# A nanobody against an actinomycete glutathione S-transferase domain protein

This site on a glutathione S-transferase domain protein from Actinomycetes poses a problem of mixed chemistry. Leucines, prolines and a tyrosine offer greasy surface, but among them lie glutamates, an arginine and exposed backbone. A binder must cover the first kind of surface without stranding the polar groups of the second.

Target sequence: MAAHHCELLAHICGEAEWLAAQASSAHTPPSLEEVGFIHLSAPRQVHVPANLLYAGRDDLVLLLVEPGRIEAPIRWEQGVPPAADGSLFPHLYGPLPCAAVRGARPYRPGPDGAFAPLEL

Starting nanobody: QVQLQESGGGLVQAGGSLRLSCAASGYTVSGNYNGWYRQAPGKEREFVAAITPNGILQYADSVKGRFTISRDNAKNTVYLQMNSLKPEDTAVYYCAAFVADGDGSWYWGQGTQVTVSS

The two are predicted to dock like this:
Amino acid sequence: MAAHHCELLAHICGEAEWLAAQASSAHTPPSLEEVGFIHLSAPRQVHVPANLLYAGRDDLVLLLVEPGRIEAPIRWEQGVPPAADGSLFPHLYGPLPCAAVRGARPYRPGPDGAFAPLEL
Amino acid sequence: QVQLQESGGGLVQAGGSLRLSCAASGYTVSGNYNGWYRQAPGKEREFVAAITPNGILQYADSVKGRFTISRDNAKNTVYLQMNSLKPEDTAVYYCAAFVADGDGSWYWGQGTQVTVSS
């Protein structure tokens, strides 16, 4: 039986902030101090907060996160803002270790100004 | 540095109206996400209304047609006009902003009480 892949999660951050995180081995965005968790998304969700919160930004990075490499809890909870369809978002209750980041790619709006869903 | 100050709450009879204001400083309301959330005793904070950075308006289903969010860029202020108020609208109302500098940060006001009596 073939091994099953763990589904990757996504995290939006600034390019400069990701460079800084790599120097310190973990990413600790402001939300961790503010509300106790880091905002993550499923790949099919990530364009929703991008379009709601980050419209007009062209200096973002998508981090591809492997939850199996994280010890801190990930809880699926109501998003901020809540999703219109009622779907939940993953919240990471601790720092994001750089070792859990399996990839990082620029995340830019397309020609229509909208961010696209993450295709894996 | 970022500060949000709500005002305009109070006691109102069912069917009445109130206008909430959120005076913002330390960032520009135009070009950032601004919204209103509310929290009734013993319940989780819930979304009410928002203006996205590109000017799209969003409302919770429970308030559509009754509440209107707007902003005055010259005054750096966000408003929530609440009409046809119901007792279930009773809550502390919070102004919120997502300021998309760096990774982005959420900022919250201290809240203003709205009480709707039968």
């Amino acid at each position: 039986m073939a091994a099953h892949h763990c589904e990757l999660l996504a995290h939006i951050c600034g390019e400069a902030e990701w460079l800084a995180a790599q120097a310190s081995s973990a990413h600790t965005p402001p939300s961790l101090e503010e509300v106790g968790f880091i905002h993550l998304s499923a790949p099919r969700q990530v364009h929703v907060p991008a379009n709601l919160l980050y419209a007009g930004r062209d200096d973002l990075v998508l981090l591809l996160v492997e939850p199996g490499r994280i010890e801190a809890p990930i809880r699926w909870e109501q998003g901020v803002p809540p999703a219109a369809d009622g779907s939940l978002f993953p919240h990471l209750y601790g720092p994001l270790p750089c070792a859990a980041v399996r990839g990082a790619r620029p995340y830019r709006p397309g020609p229509d100004g909208a961010f696209a869903p993450l295709e894996l | 540095q970022v500060q949000l100050q709500e005002s305009g709450g109070g006691l109102v009879q069912a069917g009445g109206s109130l206008r909430l204001s959120c005076a913002a400083s330390g960032y520009t309301v135009s070009g950032n996400y601004n919204g209103w959330y509310r929290q009734a005793p013993g319940k989780e904070r819930e979304f009410v209304a928002a203006i996205t950075p590109n000017g799209i308006l969003q409302y919770a289903d429970s308030v559509k047609g009754r509440f209107t969010i707007s902003r005055d860029n010259a005054k750096n202020t966000v408003y929530l006009q609440m009409n046809s108020l119901k007792p279930e609208d009773t809550a502390v109302y919070y102004c919120a902003a997502f300021v998309a500098d760096g990774d982005g940060s959420w900022y919250w006001g201290q809240g203003t009480q709205v009480t709707v009596s039968s």

Residues are numbered sequentially along each chain, not by an antibody convention. All structures and binding effects described here come from computation, and none has been measured. Each design is built on the best design so far and compared with it.

## CDR2 and the middle of CDR3

The first design makes the CDR3 mutation G102D, which is predicted to diminish binding sharply. The glycine's backbone hydrogen-bonds to target R57, but with aspartate the complex has no reliable modelled arrangement. The loop may need glycine's small size or backbone freedom here.

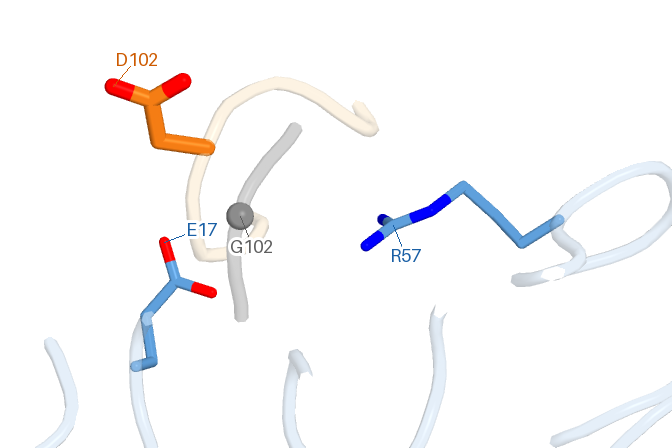
G102D, laid onto the earlier design's pose near target E17 and R57, with the old side chain gray, the new one orange and target residues blue. Throughout, dashed lines are the polar contacts of just the one model drawn; the discussion ignores those that don't recur across predictions.

Pairing P53A in CDR2 with D101S in CDR3 is expected to help. The proline rested against target A55, whereas the alanine packs on target L53 and makes a backbone-to-backbone hydrogen bond with target L52. Replacing proline frees a backbone NH, which could explain that bond. Position 101 only grazes target R57 before and after. Neither mutation can take sole credit, and both are carried forward.

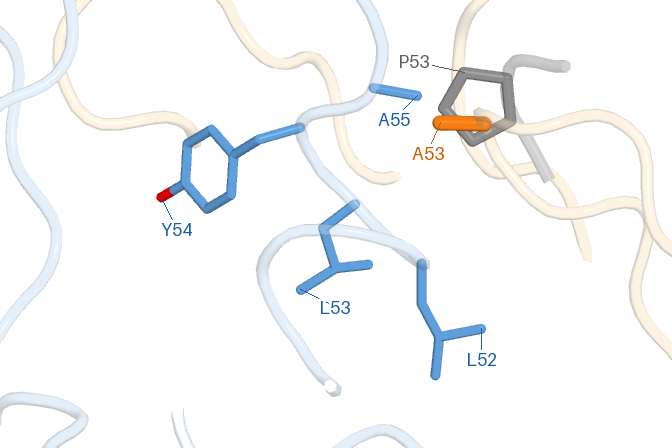
P53A beside target L52, L53, Y54 and A55.

D103A, in CDR3, is expected to hurt. The aspartate packs against target C13, E17, P29 and P30, hydrogen-bonds to the backbone of target G14, and bonds through its own backbone to target Y54. Alanine retains only the packing on E17 and P30. Removing a negative charge near E17 apparently does not repay those losses.

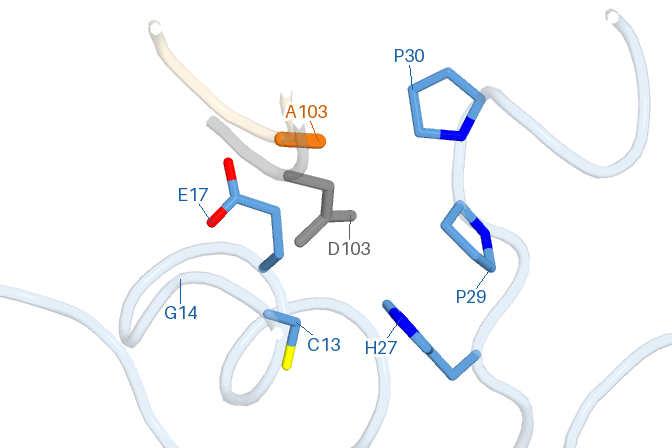
D103A among target C13, G14, E17, H27, P29 and P30.

## The aromatic contacts and neighboring CDR3 residues

A large drop in binding is predicted for W106F in CDR3. Both rings lie against target L53, V80 and P81, although the binder's A100 loses its packing on target Y54. The broader tryptophan may fill this hydrophobic patch better and help position the loop.

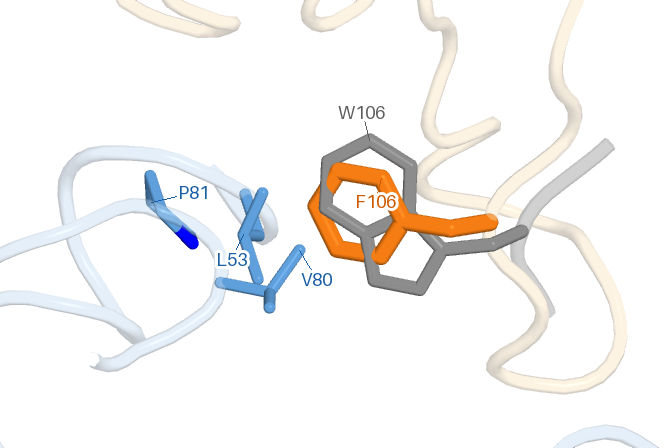
W106F against target L53, V80 and P81.

G102D, tried on the updated design, is again expected to hurt badly. This time there is a pose to read: the backbone bond to target R57 disappears, and the aspartate merely brushes target G14, E17 and R57. The binder's D103 also loses its hold on target C13 and G14, suggesting that the added side chain displaces its neighbor.

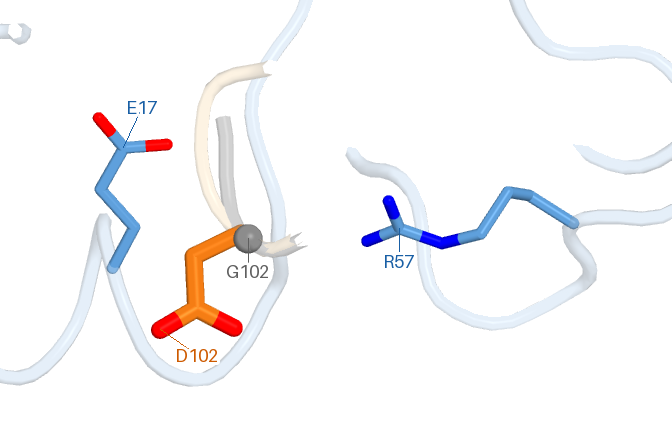
G102D near target E17 and R57.

Adding a hydroxyl with F98Y, in CDR3, is predicted to diminish binding greatly. The ring still packs on target L53 and Y54 and gains a hydrogen bond to Y54. However, the binder's D103 loses contact with target C13, G14 and P29. Accommodating the hydroxyl may shift the loop, so a new bond can cost more than it brings.

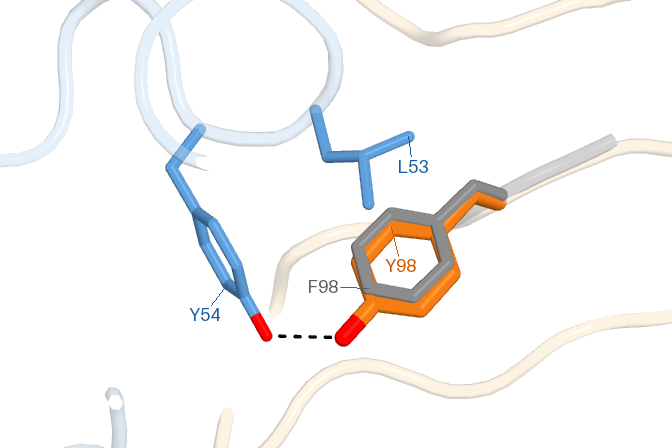
F98Y beside target L53 and Y54.

The CDR3 mutation A100S is predicted to boost binding, and it joins the best design so far. Like alanine, serine packs on target Y54 and hydrogen-bonds through its backbone to target R57. A small polar group plausibly suits the arginine's surroundings, but the unchanged contacts do not explain the gain.

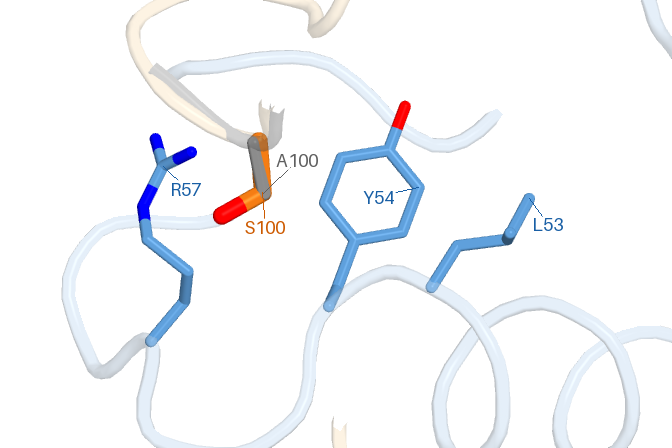
A100S near target L53, Y54 and R57.

## The CDR2 backbone contact and the CDR3 tip

Together, T52I in CDR2 and G104S in CDR3 are expected to hurt considerably. Isoleucine packs on target L52 as threonine did, and serine settles against target Y54, which glycine hardly reached. Meanwhile, the binder's A53 loses its backbone bond to target L52 and its packing on target L53, and the binder's N54 loses a bond to the backbone of target N51. The lost contacts are in CDR2, but either mutation could be responsible.

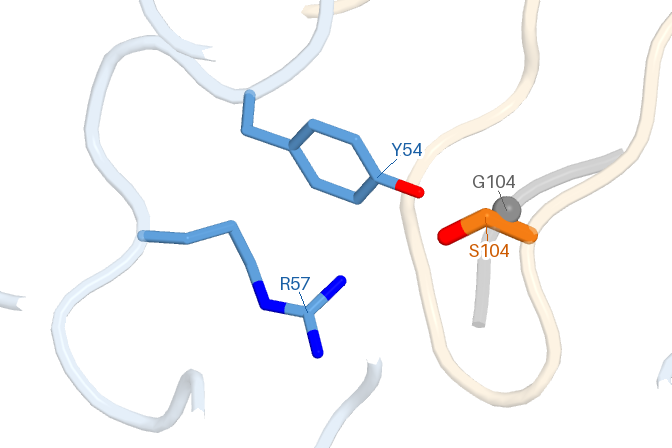
G104S near target Y54 and R57.

Combining D103M with S105G in CDR3 is predicted to diminish binding steeply. Methionine keeps only the packing on target E17 and P30, without the aspartate's hydrogen bonds. Glycine gives up the serine's faint contact with target P30 and E34. The losses at 103 resemble those with alanine, though the two mutations' effects cannot be separated.

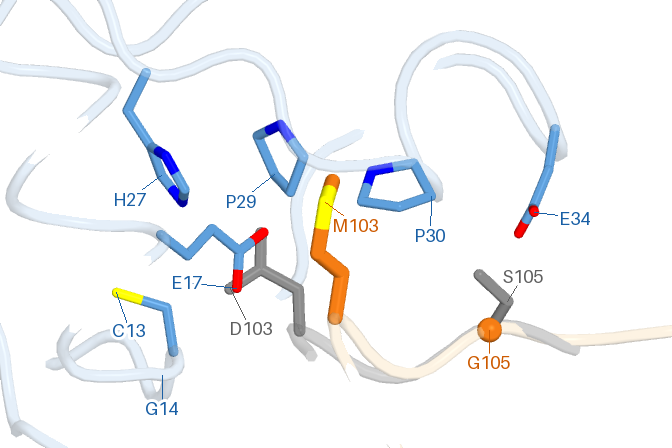
D103M and S105G with target C13, G14, E17, H27, P29, P30 and E34.

S101V is expected to help, and the valine is kept. It has no more than the serine's glancing contact with target R57, but the binder's neighboring S100 gains a side-chain hydrogen bond to that arginine. Valine's branched side chain may restrict the backbone and so orient S100, an indirect effect.

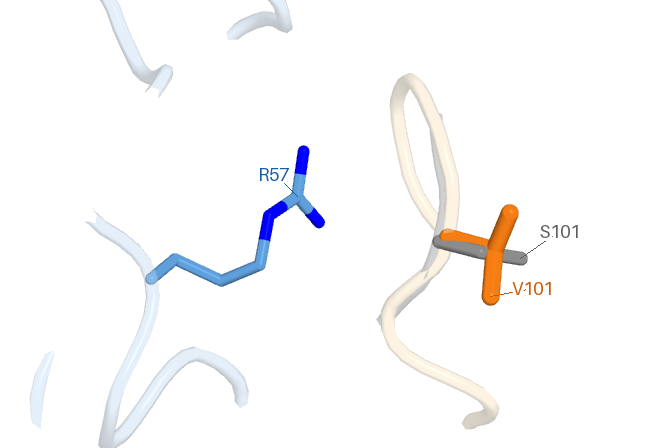
S101V beside target R57.

On this background, D103A is expected to hurt severely. Alanine now preserves the backbone bond to target Y54 as well as packing on target E17 and P30, but still loses target C13, G14 and P29. The contacts do not explain why the penalty is larger than before.

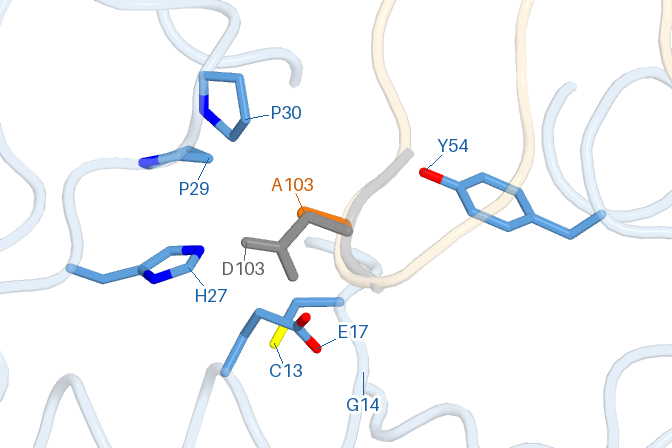
D103A with target C13, G14, E17, H27, P29, P30 and Y54.

D103S is also predicted to diminish binding, though less than alanine does here. Serine keeps the packing on target C13 and the bonds to target G14 and Y54, and it forms hydrogen bonds with target E17. It no longer packs on target P29 or P30. Aspartate thus seems to supply both hydrogen bonding and reach, of which serine replaces only the first.

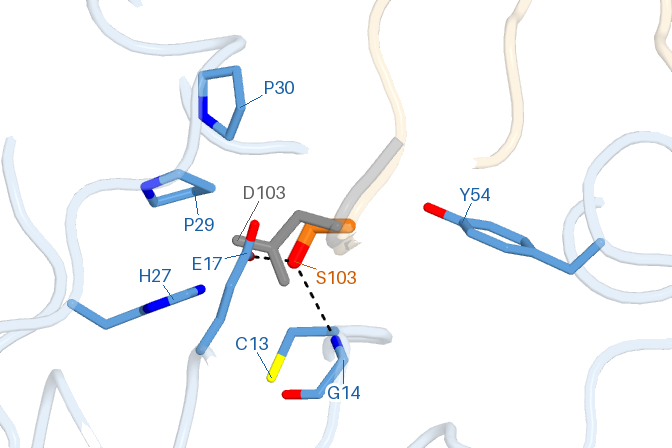
D103S with target C13, G14, E17, H27, P29, P30 and Y54.

## The surface around target L53, Y54 and R57

With F98L, predicted binding falls a long way. Phenylalanine packs on target L53 and Y54, while the leucine design yields no trustworthy pose to inspect. Taken with the tyrosine result, this suggests a need for a flat ring with no polar addition.

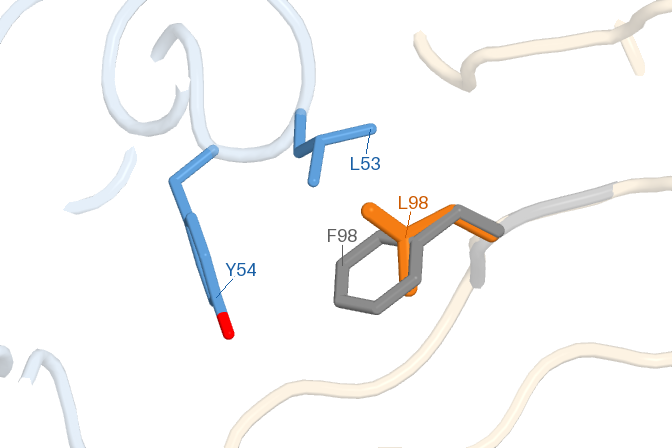
F98L, laid onto the earlier design's pose beside target L53 and Y54.

W106L is expected to hurt. Leucine leaves the patch formed by target L53, V80 and P81 and instead makes a backbone hydrogen bond to target E34. Neither smaller replacement matches tryptophan, but size alone cannot explain why phenylalanine fared worse on its earlier background.

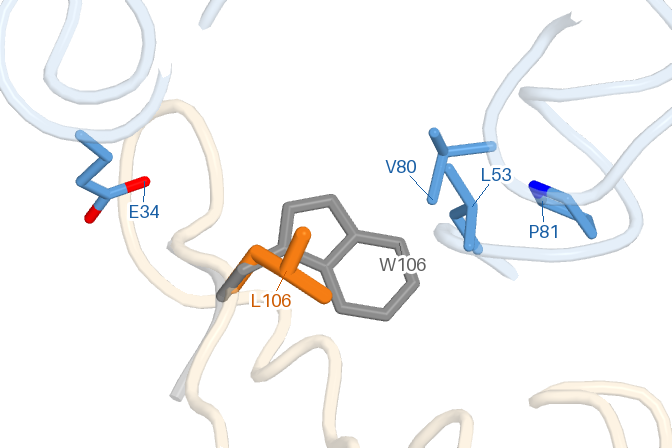
W106L with target E34, L53, V80 and P81.

S100Y is predicted to diminish binding heavily. Tyrosine spreads across target G14, Y54, R57, D59 and L60 and hydrogen-bonds to D59, while the binder's N32 gains a bond to R57. Yet the bonds from binder positions 100 and 102 to R57 vanish, as do those contacts that the binder's D103 made with target C13 and G14. The bulky ring probably pushes the loop out of its seat.

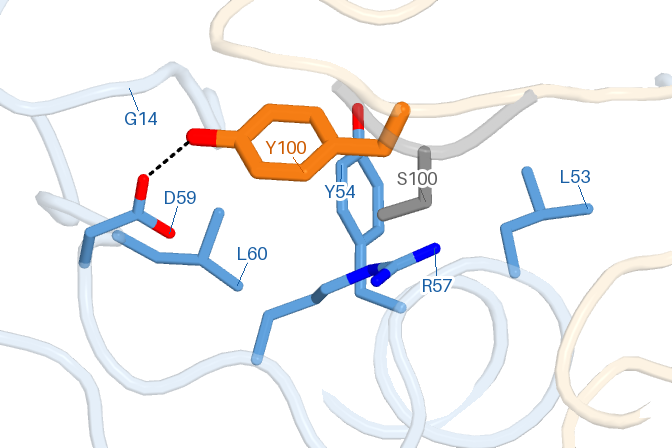
S100Y among target G14, L53, Y54, R57, D59 and L60.

A design carrying both S100Y and S105G is likewise expected to hurt greatly. No dependable pose emerges, so the fate of the serines' contacts, chiefly those of S100 with target Y54 and R57, is unknown. S100Y alone carries a large penalty, so this says little about S105G.

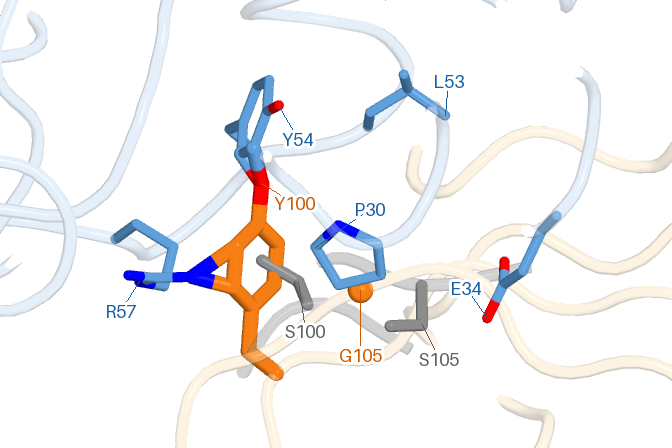
S100Y and S105G with target P30, E34, L53, Y54 and R57.

## The whole interface

The best design overall carries P53A, A100S and D101V, the last reached by way of serine. It is predicted to bind far better than the starting nanobody, and its interface is modelled with confidence.

Final nanobody: QVQLQESGGGLVQAGGSLRLSCAASGYTVSGNYNGWYRQAPGKEREFVAAITANGILQYADSVKGRFTISRDNAKNTVYLQMNSLKPEDTAVYYCAAFVSVGDGSWYWGQGTQVTVSS

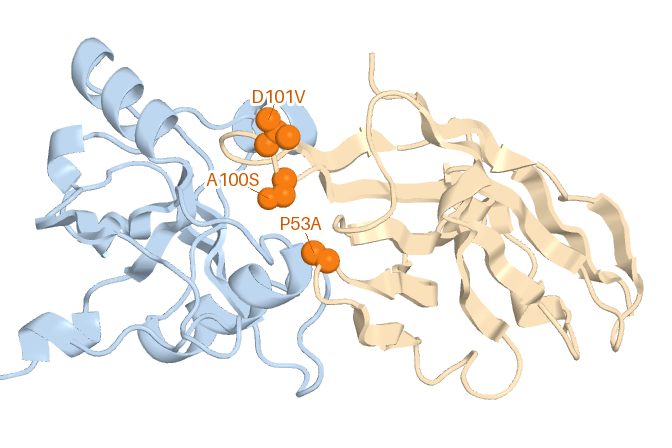
The final complex, with the target pale blue, the binder pale orange and the side chains that differ from the start as orange spheres.

The predictions favor aromatic cover for the target's hydrophobic surface: binder F98 on target L53 and Y54, and binder W106 on target L53, V80 and P81. The binder's Y33 and F47, never varied, extend that cover over target L53, P81 and P82. In CDR2, alanine at 53 allows backbone pairing with target L52, though it was only tested alongside another mutation.

Near target R57, the predictions favor a small hydrogen-bonding serine at binder position 100, valine at 101 and glycine at 102. At 103 they favor aspartate, which reaches both the backbone of target G14 and the target's prolines despite the like charge on E17. They argue against bulk at 100, aspartate at 102, a hydroxyl on the ring at 98, and smaller side chains at 98, 103 or 106. Above all, they disfavor new contacts bought by loosening the existing hold of CDR3.